# Editing a minibinder against an HPr family phosphocarrier protein

The target was an HPr family phosphocarrier protein: MDTLKYLRTTSIVNRRGLHARAAAKLASLASGFKVCITVSANGVSAPANSIMSLMLLAAGPGDVIQFEGKGAEAERVIPLLVALVESGFEEDHEGVNRHGCEYH

The starting binder was: SDNDPKERARLTKQLQAVLARLRKKDLDEGLVTEEEVPAEAAPVARQAQSVLKRIKSPRALARYIRKLAAVVDN

This is the structural model for those sequences.
């Protein structure tokens, strides 16, 4: 059981992808827990708590991104990270400037 | 040209230029402190070398660099 990996896969949905502010939000969330989460995309892997390493994944709109971790803490945290990704890092609702007419 | 060391060297310089812009963008947006950025620079350099070892084709490396630049510059 303790050696079981917890894996979740999702896709980037925001226009800017895993850019600096998105990576910072993800790293900040992951750093709030005592857990090691590995994030993978484009054949590259990064620790979830490293902003610059996350940006090196080069994950843009539509790219598949995978979270991997071990243990109960990872099982609890990974769904939160997935939710952040699927929300577009909470930014496309604000960052799309089409005369301010943004809707979900 | 697949095994062209000159093309790979040129792409490596482009990757390094994008990485330099990435560090500057993090500082400009106030997402990290200067203490945090230097601490992350060594892992980023190591990560960049890992990417270069994994992506051998100049065509694939150019595609990766384009995607990375879009993330950094957008």
């Amino acid at each position: 059981m303790d050696t079981l990996k917890y894996l979740r896969t999702t896709s980037i949905v925001n226009r800017r992808g895993l850019h600096a502010r998105a990576a910072a939000k993800l790293a900040s969330l992951a750093s709030g827990f005592k857990v090691c989460i590995t994030v993978s995309a484009n054949g590259v892997s990064a620790p979830a708590n490293s902003i610059m390493s996350l940006m090196l994944l080069a994950a843009g709109p539509g790219d598949v991104i995978q979270f991997e971790g071990k243990g109960a803490e990872a099982e609890r945290v990974i769904p939160l990270l997935v939710a952040l990704v699927e929300s577009g890092f909470e930014e496309d609702h604000e960052g799309v400037n089409r005369h301010g007419c943004e809707y979900h | 040209s697949d095994n062209d060391p000159k093309e790979r060297a040129r792409l490596t310089k482009q990757l390094q230029a994008v990485l330099a812009r990435l560090r500057k963008k993090d500082l400009d947006e106030g997402l990290v402190t200067e203490e945090e950025v230097p601490a992350e620079a060594a892992p980023v350099a190591r990560q960049a070398q890992s990417v270069l070892k994994r992506i051998k084709s100049p065509r694939a490396l150019a595609r990766y660099i384009r995607k990375l630049a879009a993330v950094v510059d957008n």

All structures and binding outcomes here are computed predictions, with no experiment behind them.

## Binder helix 3 and the C-terminus

The first variant made the edit L68I in the starting design, which served as the reference. Binder L68 had rested against target L56 and A58. The predicted effect was to reduce binding. No reliable pose emerged, so the cause was uncertain, but isoleucine's branch near the backbone may have fitted less well.

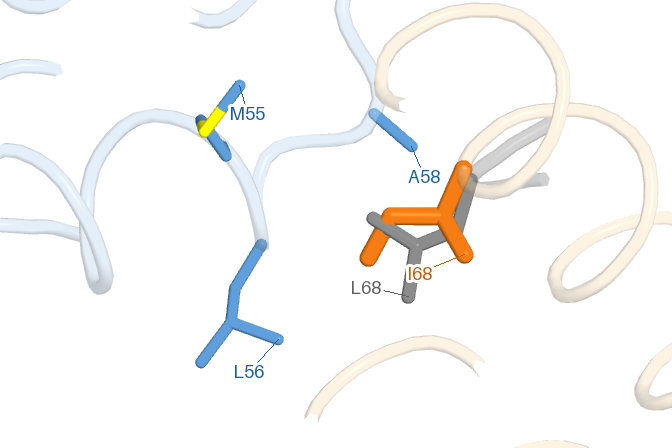
L68I beside target M55, L56 and A58, with the old side chain gray, the new one orange and target residues blue. Only one of the repeated predictions is pictured each time, with dashes for its possible hydrogen bonds; the text follows the consensus of the predictions, so the two can differ.

K67S replaced a lysine that hydrogen-bonded to target N42 and formed a salt bridge with target D63. Afterward, the binder was predicted to hold on far more loosely than the reference. It could not be placed with confidence. Serine, short and uncharged, probably could not replace either interaction.

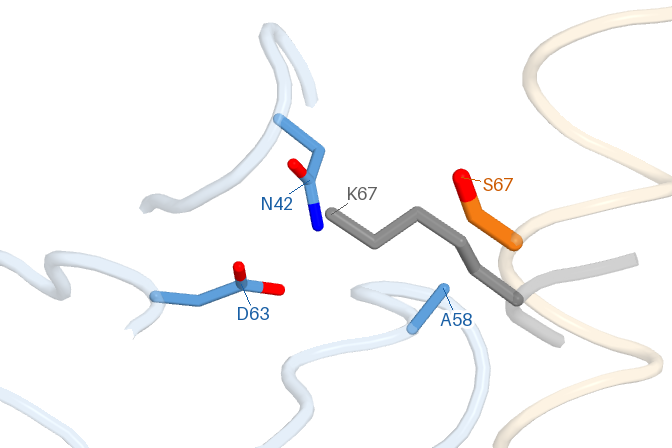
K67S with target N42, A58 and D63.

N74Q lengthened the binder's last residue, whose backbone hydrogen-bonded to target R16. With it in place, predicted binding was about the same, and the reference was retained. Q74 lay against R16 instead, apparently an even trade.

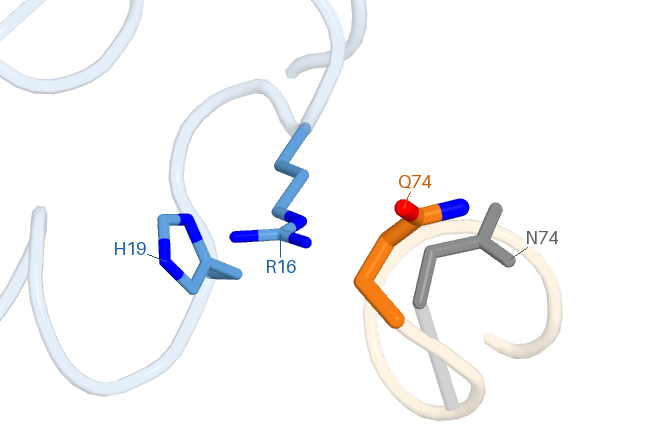
N74Q with target R16 and H19.

Y64R removed a tyrosine that touched target L56 and A58 and hydrogen-bonded to the L56 backbone. The binder ended up with far worse computed binding. Its pose was uncertain, but a flexible, charged chain was probably a poor substitute for an aromatic ring on this nonpolar patch.

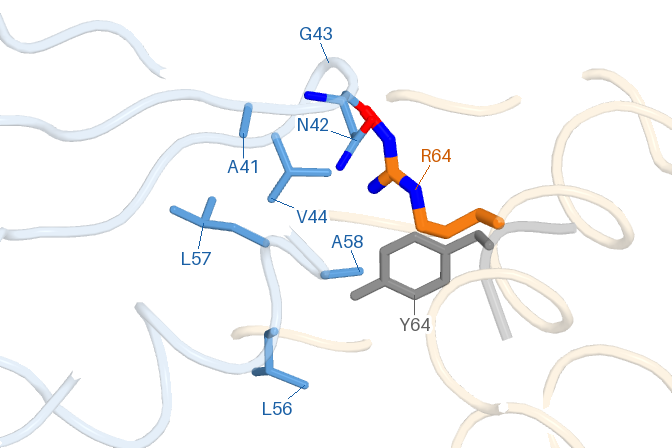
Y64R with target N42, V44, L56, A58 and their neighbors.

K67E reversed the charge of the lysine that reached target N42 and D63. This variant was expected to bind far more weakly than the reference. No dependable pose was found. Glutamate would forfeit the salt bridge and might also repel D63.

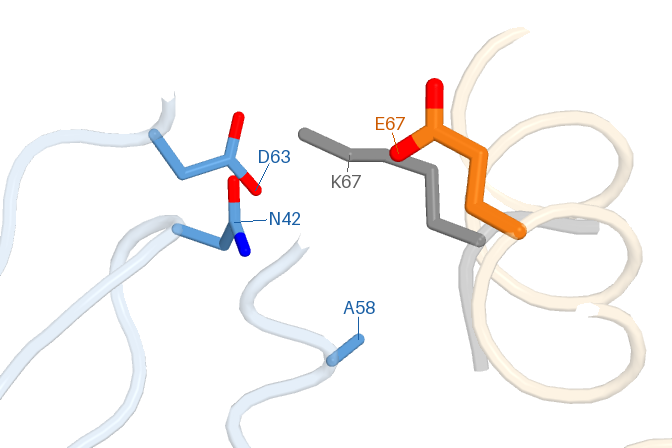
K67E laid onto the earlier design's pose, with target N42, A58 and D63.

Y64L exchanged the tyrosine on target L56 and A58 for a smaller hydrophobic residue. Predicted binding was far weaker, and the binder's placement was unresolved. Taken with Y64R, this suggested a need for tyrosine's ring, its hydrogen bond or both.

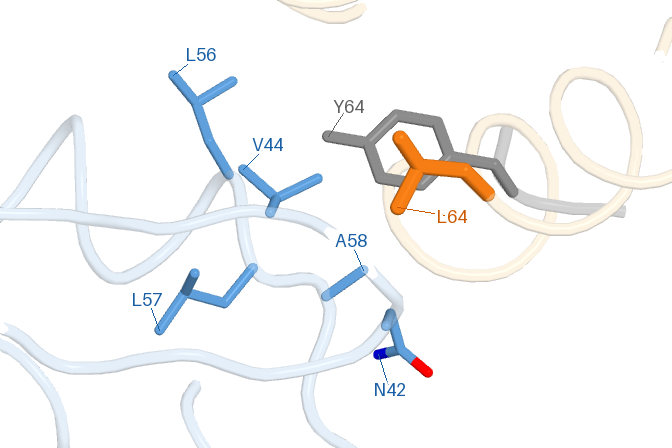
Y64L with target N42, V44, L56, L57 and A58.

## Binder helix 1 and the following loop

L19I altered a helix 1 leucine that only grazed target L56. Its modelled effect was to improve binding, and the variant became the reference. I19 now sat against L56, so the different branching probably brought nonpolar surface closer. The same substitution had been unfavorable at binder position 68, a reminder that fit depends on the surroundings.

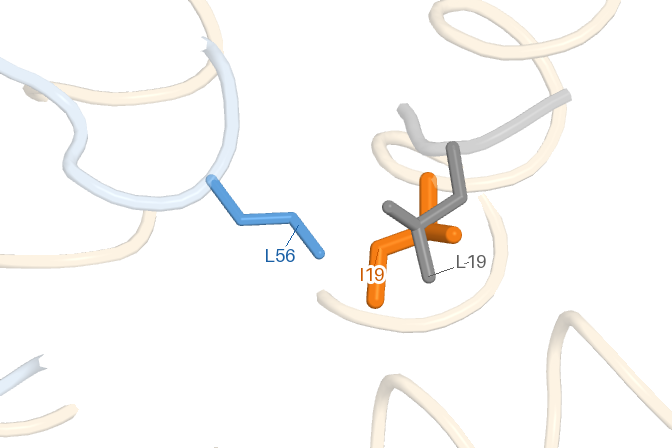
L19I with target L56.

L31D, made with L19I carried forward, changed a loop leucine lying on target A20 and R21. The computed hold on the target was looser than that of the reference. D31 made no lasting contact. Although an acid might pair with R21, aspartate seemingly gave up the packing without gaining a salt bridge.

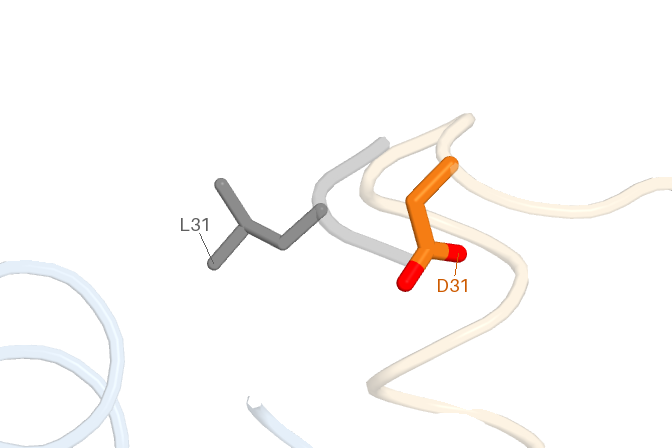
L31D with the old binder laid onto the new pose and no target residue near enough to draw.

L22Q put an amide where the binder's leucine met target M52 and M55. With this edit, the binder was predicted to bind worse. Q22 kept only M55, and binder L31 lost its contact with target R21. The two methionines probably favored a nonpolar partner.

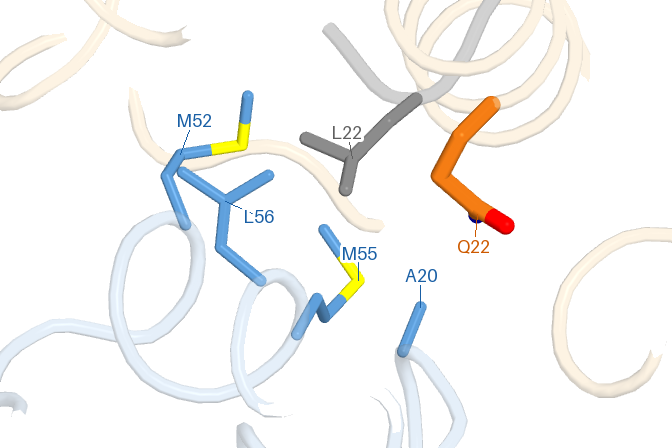
L22Q with target A20, M52, M55 and L56.

L22E placed an acid at that same site against target M52 and M55. The binder came out far worse in the prediction. Like glutamine, E22 touched only M55, so its contacts did not explain the larger drop. Shielding a charge from water likely cost more than shielding a neutral amide.

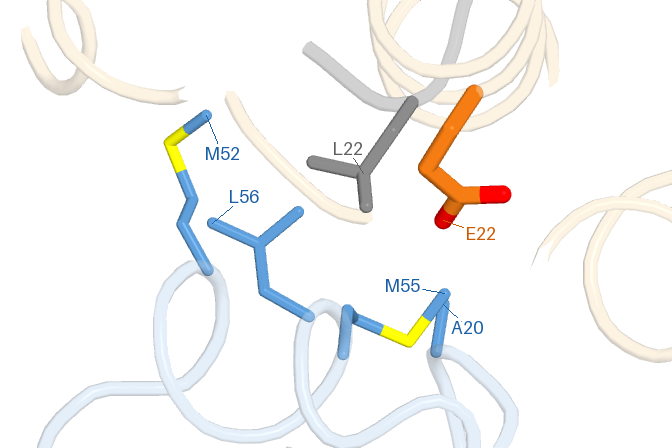
L22E with target A20, M52, M55 and L56.

## Around target D63 and R21

K67L substituted a hydrophobic side chain for the lysine bonded to target N42 and D63. The variant was expected to show much weaker binding than the reference. It yielded no trustworthy pose. Serine, glutamate and leucine all lack lysine's long reach to a positive tip, the simplest explanation for their shared outcome.

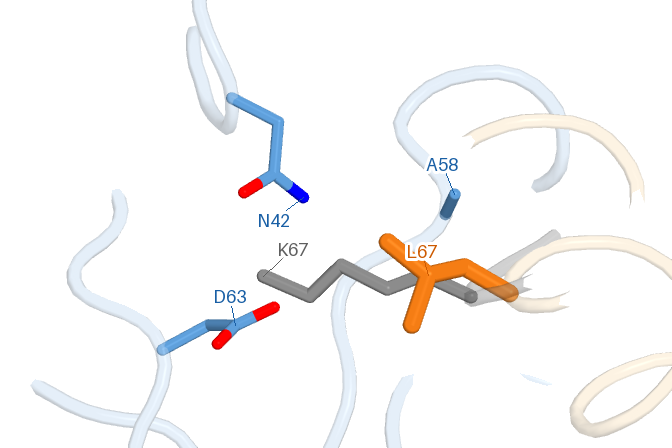
K67L with target N42, A58 and D63.

E29D shortened a helix 1 glutamate that, in this reference, only brushed target A20 and R21. Modelled binding was weaker. D29 had no persistent contact, and binder L31 again came away from R21. Since E29 had touched so little, the cost may have been indirect, perhaps because aspartate suits helices poorly and disturbed the adjoining loop.

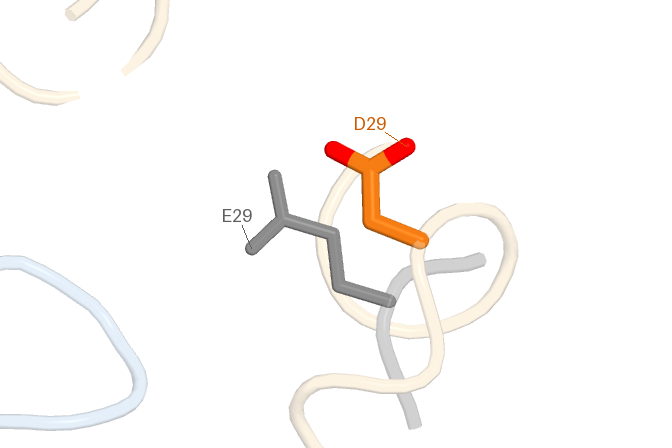
E29D with the old binder laid onto the new pose and no target residue within drawing range.

## The patches around target A58 and A20

V71A trimmed a helix 3 valine that sat against target H19 and A58. The predicted effect was a large reduction in binding. A71 maintained no contact with the target, probably because a lone methyl group could not span the gap.

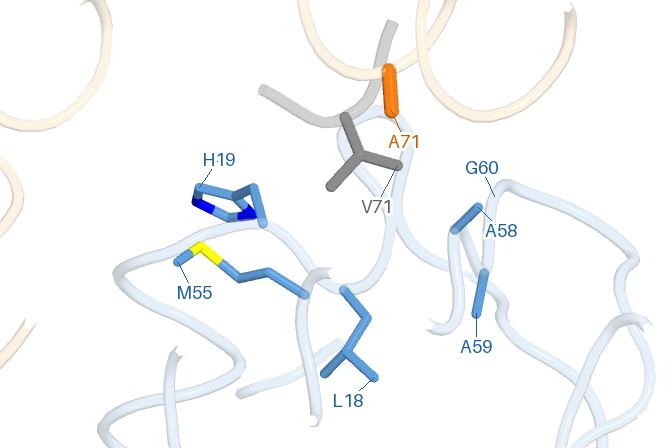
V71A with target H19, A58 and nearby residues.

V71N offered target H19 and A58 a polar side chain in place of that valine. The binder was modelled as holding on more loosely than the reference. N71 traded the packing for a hydrogen bond to the backbone of target A59. That bond, or the greater bulk, may explain why asparagine cost less than alanine.

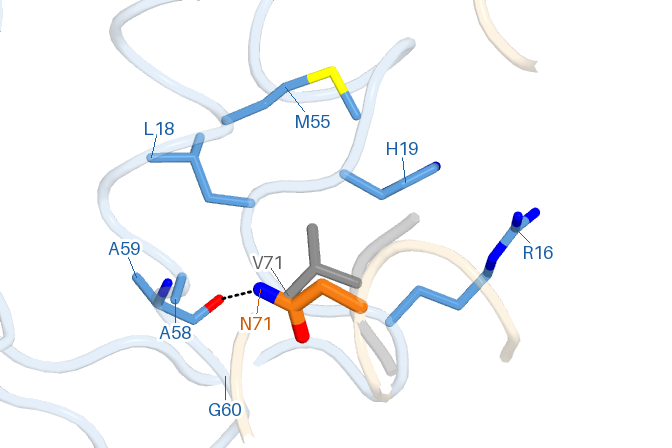
V71N with target H19, A58, A59 and nearby residues.

L31A cut back the loop leucine covering target A20 and R21. With alanine there, predicted binding was worse. A31 merely skimmed target I51. Together with L31D, this suggested that the site needed nonpolar bulk, and that avoiding a charge was not enough.

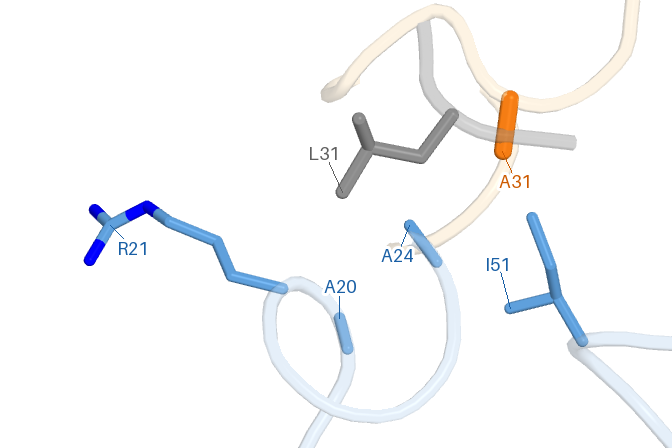
L31A with target A20, R21, A24 and I51.

L68R introduced a long, charged side chain where leucine met target L56 and A58. The binder ended up with much poorer predicted binding. No convincing pose was available to show why, though arginine was probably both too large and too polar for this spot.

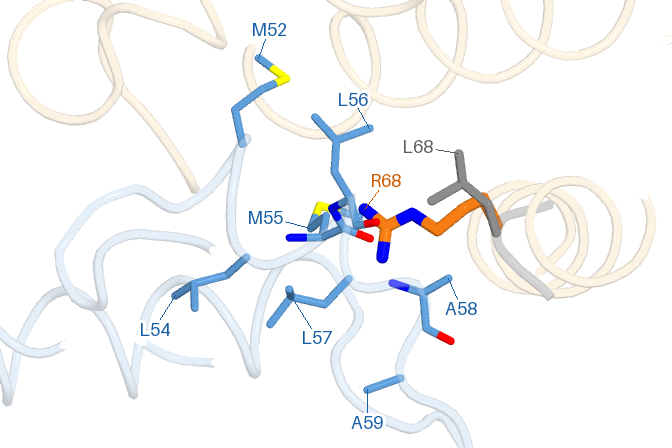
L68R laid onto the earlier design's pose, with target M55, L56, A58 and their neighbors.

D26L replaced a helix 1 aspartate in glancing contact with target A20, I51, M52 and M55. The variant was expected to bind far more strongly, and it became the reference, carrying L19I/D26L. L26 nestled against all of those residues. Elsewhere, binder K25 gained contact with target A20, and binder E40 hydrogen-bonded to target S50 and touched M52, while binder Y64 lost its packing on target L56. Leucine probably filled a hydrophobic hollow where a charge had been unwelcome, letting neighboring side chains settle onto the target.

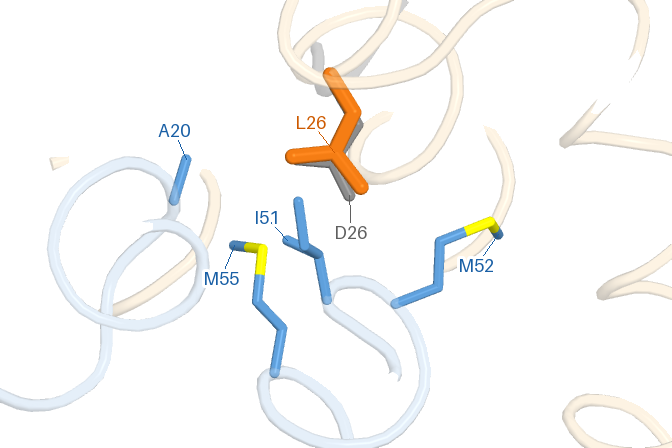
D26L with target A20, I51, M52 and M55.

## Polar contacts on binder helices 1 and 2

E29A removed a glutamate that formed a salt bridge with target R21 in the new reference. Predicted binding was about the same, and the edit was not carried forward. A29 made no stable contact, binder K25 left target A20, and binder L31 left R21. The contacts did not explain this tolerance, although exposed salt bridges often contribute little. Alanine suits helices better than aspartate, which might account for the contrast with E29D, but the two edits were made on different references.

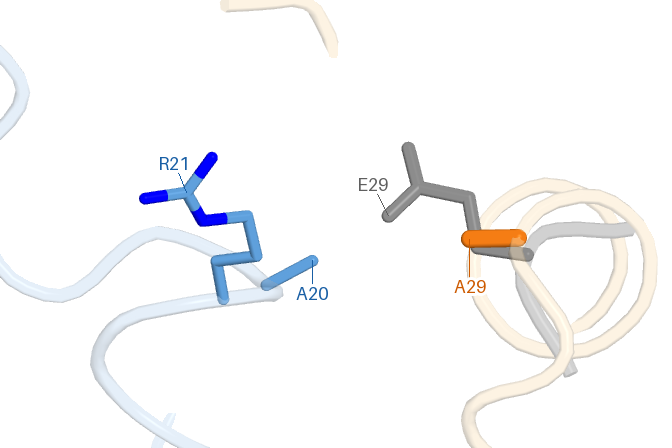
E29A with target A20 and R21.

Q47M changed a helix 2 glutamine that touched target V44, S53 and L56, with hydrogen bonds to the target's S45 and S53 backbones and S53 side chain. It did essentially nothing to computed binding, so the reference stayed. M47 lay on target M52 and L56. Binder L22 gained contact with target L56, and binder Y64 with target V44 and L56. Meanwhile, binder E29 and L31 lost their interactions with target R21, and binder E40 its hydrogen bond to target S50. Added nonpolar packing plausibly offset these losses.

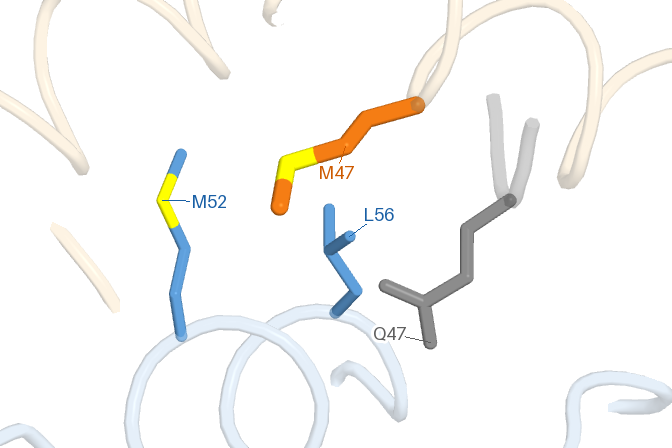
Q47M with target M52 and L56, the old binder laid onto the new pose.

## The whole interface

The best design overall was L19I/D26L, predicted to bind far better than the start and modelled with a confident interface: SDNDPKERARLTKQLQAVIARLRKKLLDEGLVTEEEVPAEAAPVARQAQSVLKRIKSPRALARYIRKLAAVVDN

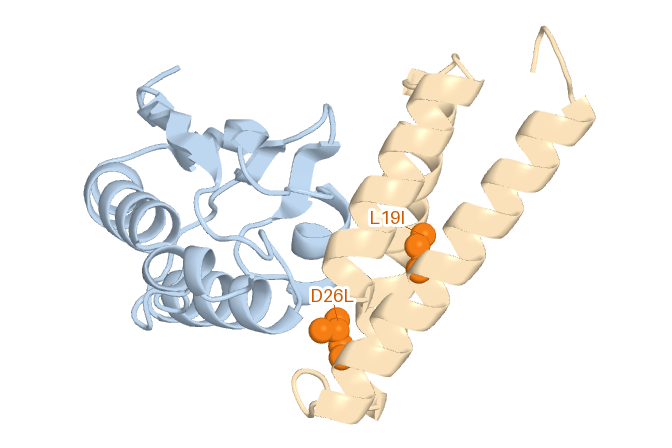
The final complex, with the target pale blue, the binder pale orange and the side chains changed by L19I/D26L as orange spheres.

The predictions favored a binder that covered the target's nonpolar surface with closely fitting hydrophobic side chains. On helix 1, that meant L26 against target A20, I51, M52 and M55, L22 on the same methionines, and I19 on target L56. Binder L31 covered target A20, R21 and A24 from the loop. On helix 3, L68 met target L56 and A58, and V71 also rested on A58.

They also favored two specific residues on helix 3: tyrosine at position 64, bonded to the backbone of target L56, and lysine at position 67, reaching target N42 and D63. Binder positions 29, 47 and 74 were more forgiving, accepting alanine, methionine and glutamine, respectively.

The predictions disfavored acids at binder positions 22, 26 and 31, amides at 22 and 71, shrinking 31 or 71 to alanine, aspartate at 29, and every replacement tried at 64, 67 and 68. The computed gains came where a side chain only grazed a nonpolar patch and a better-shaped hydrophobic one could settle against it.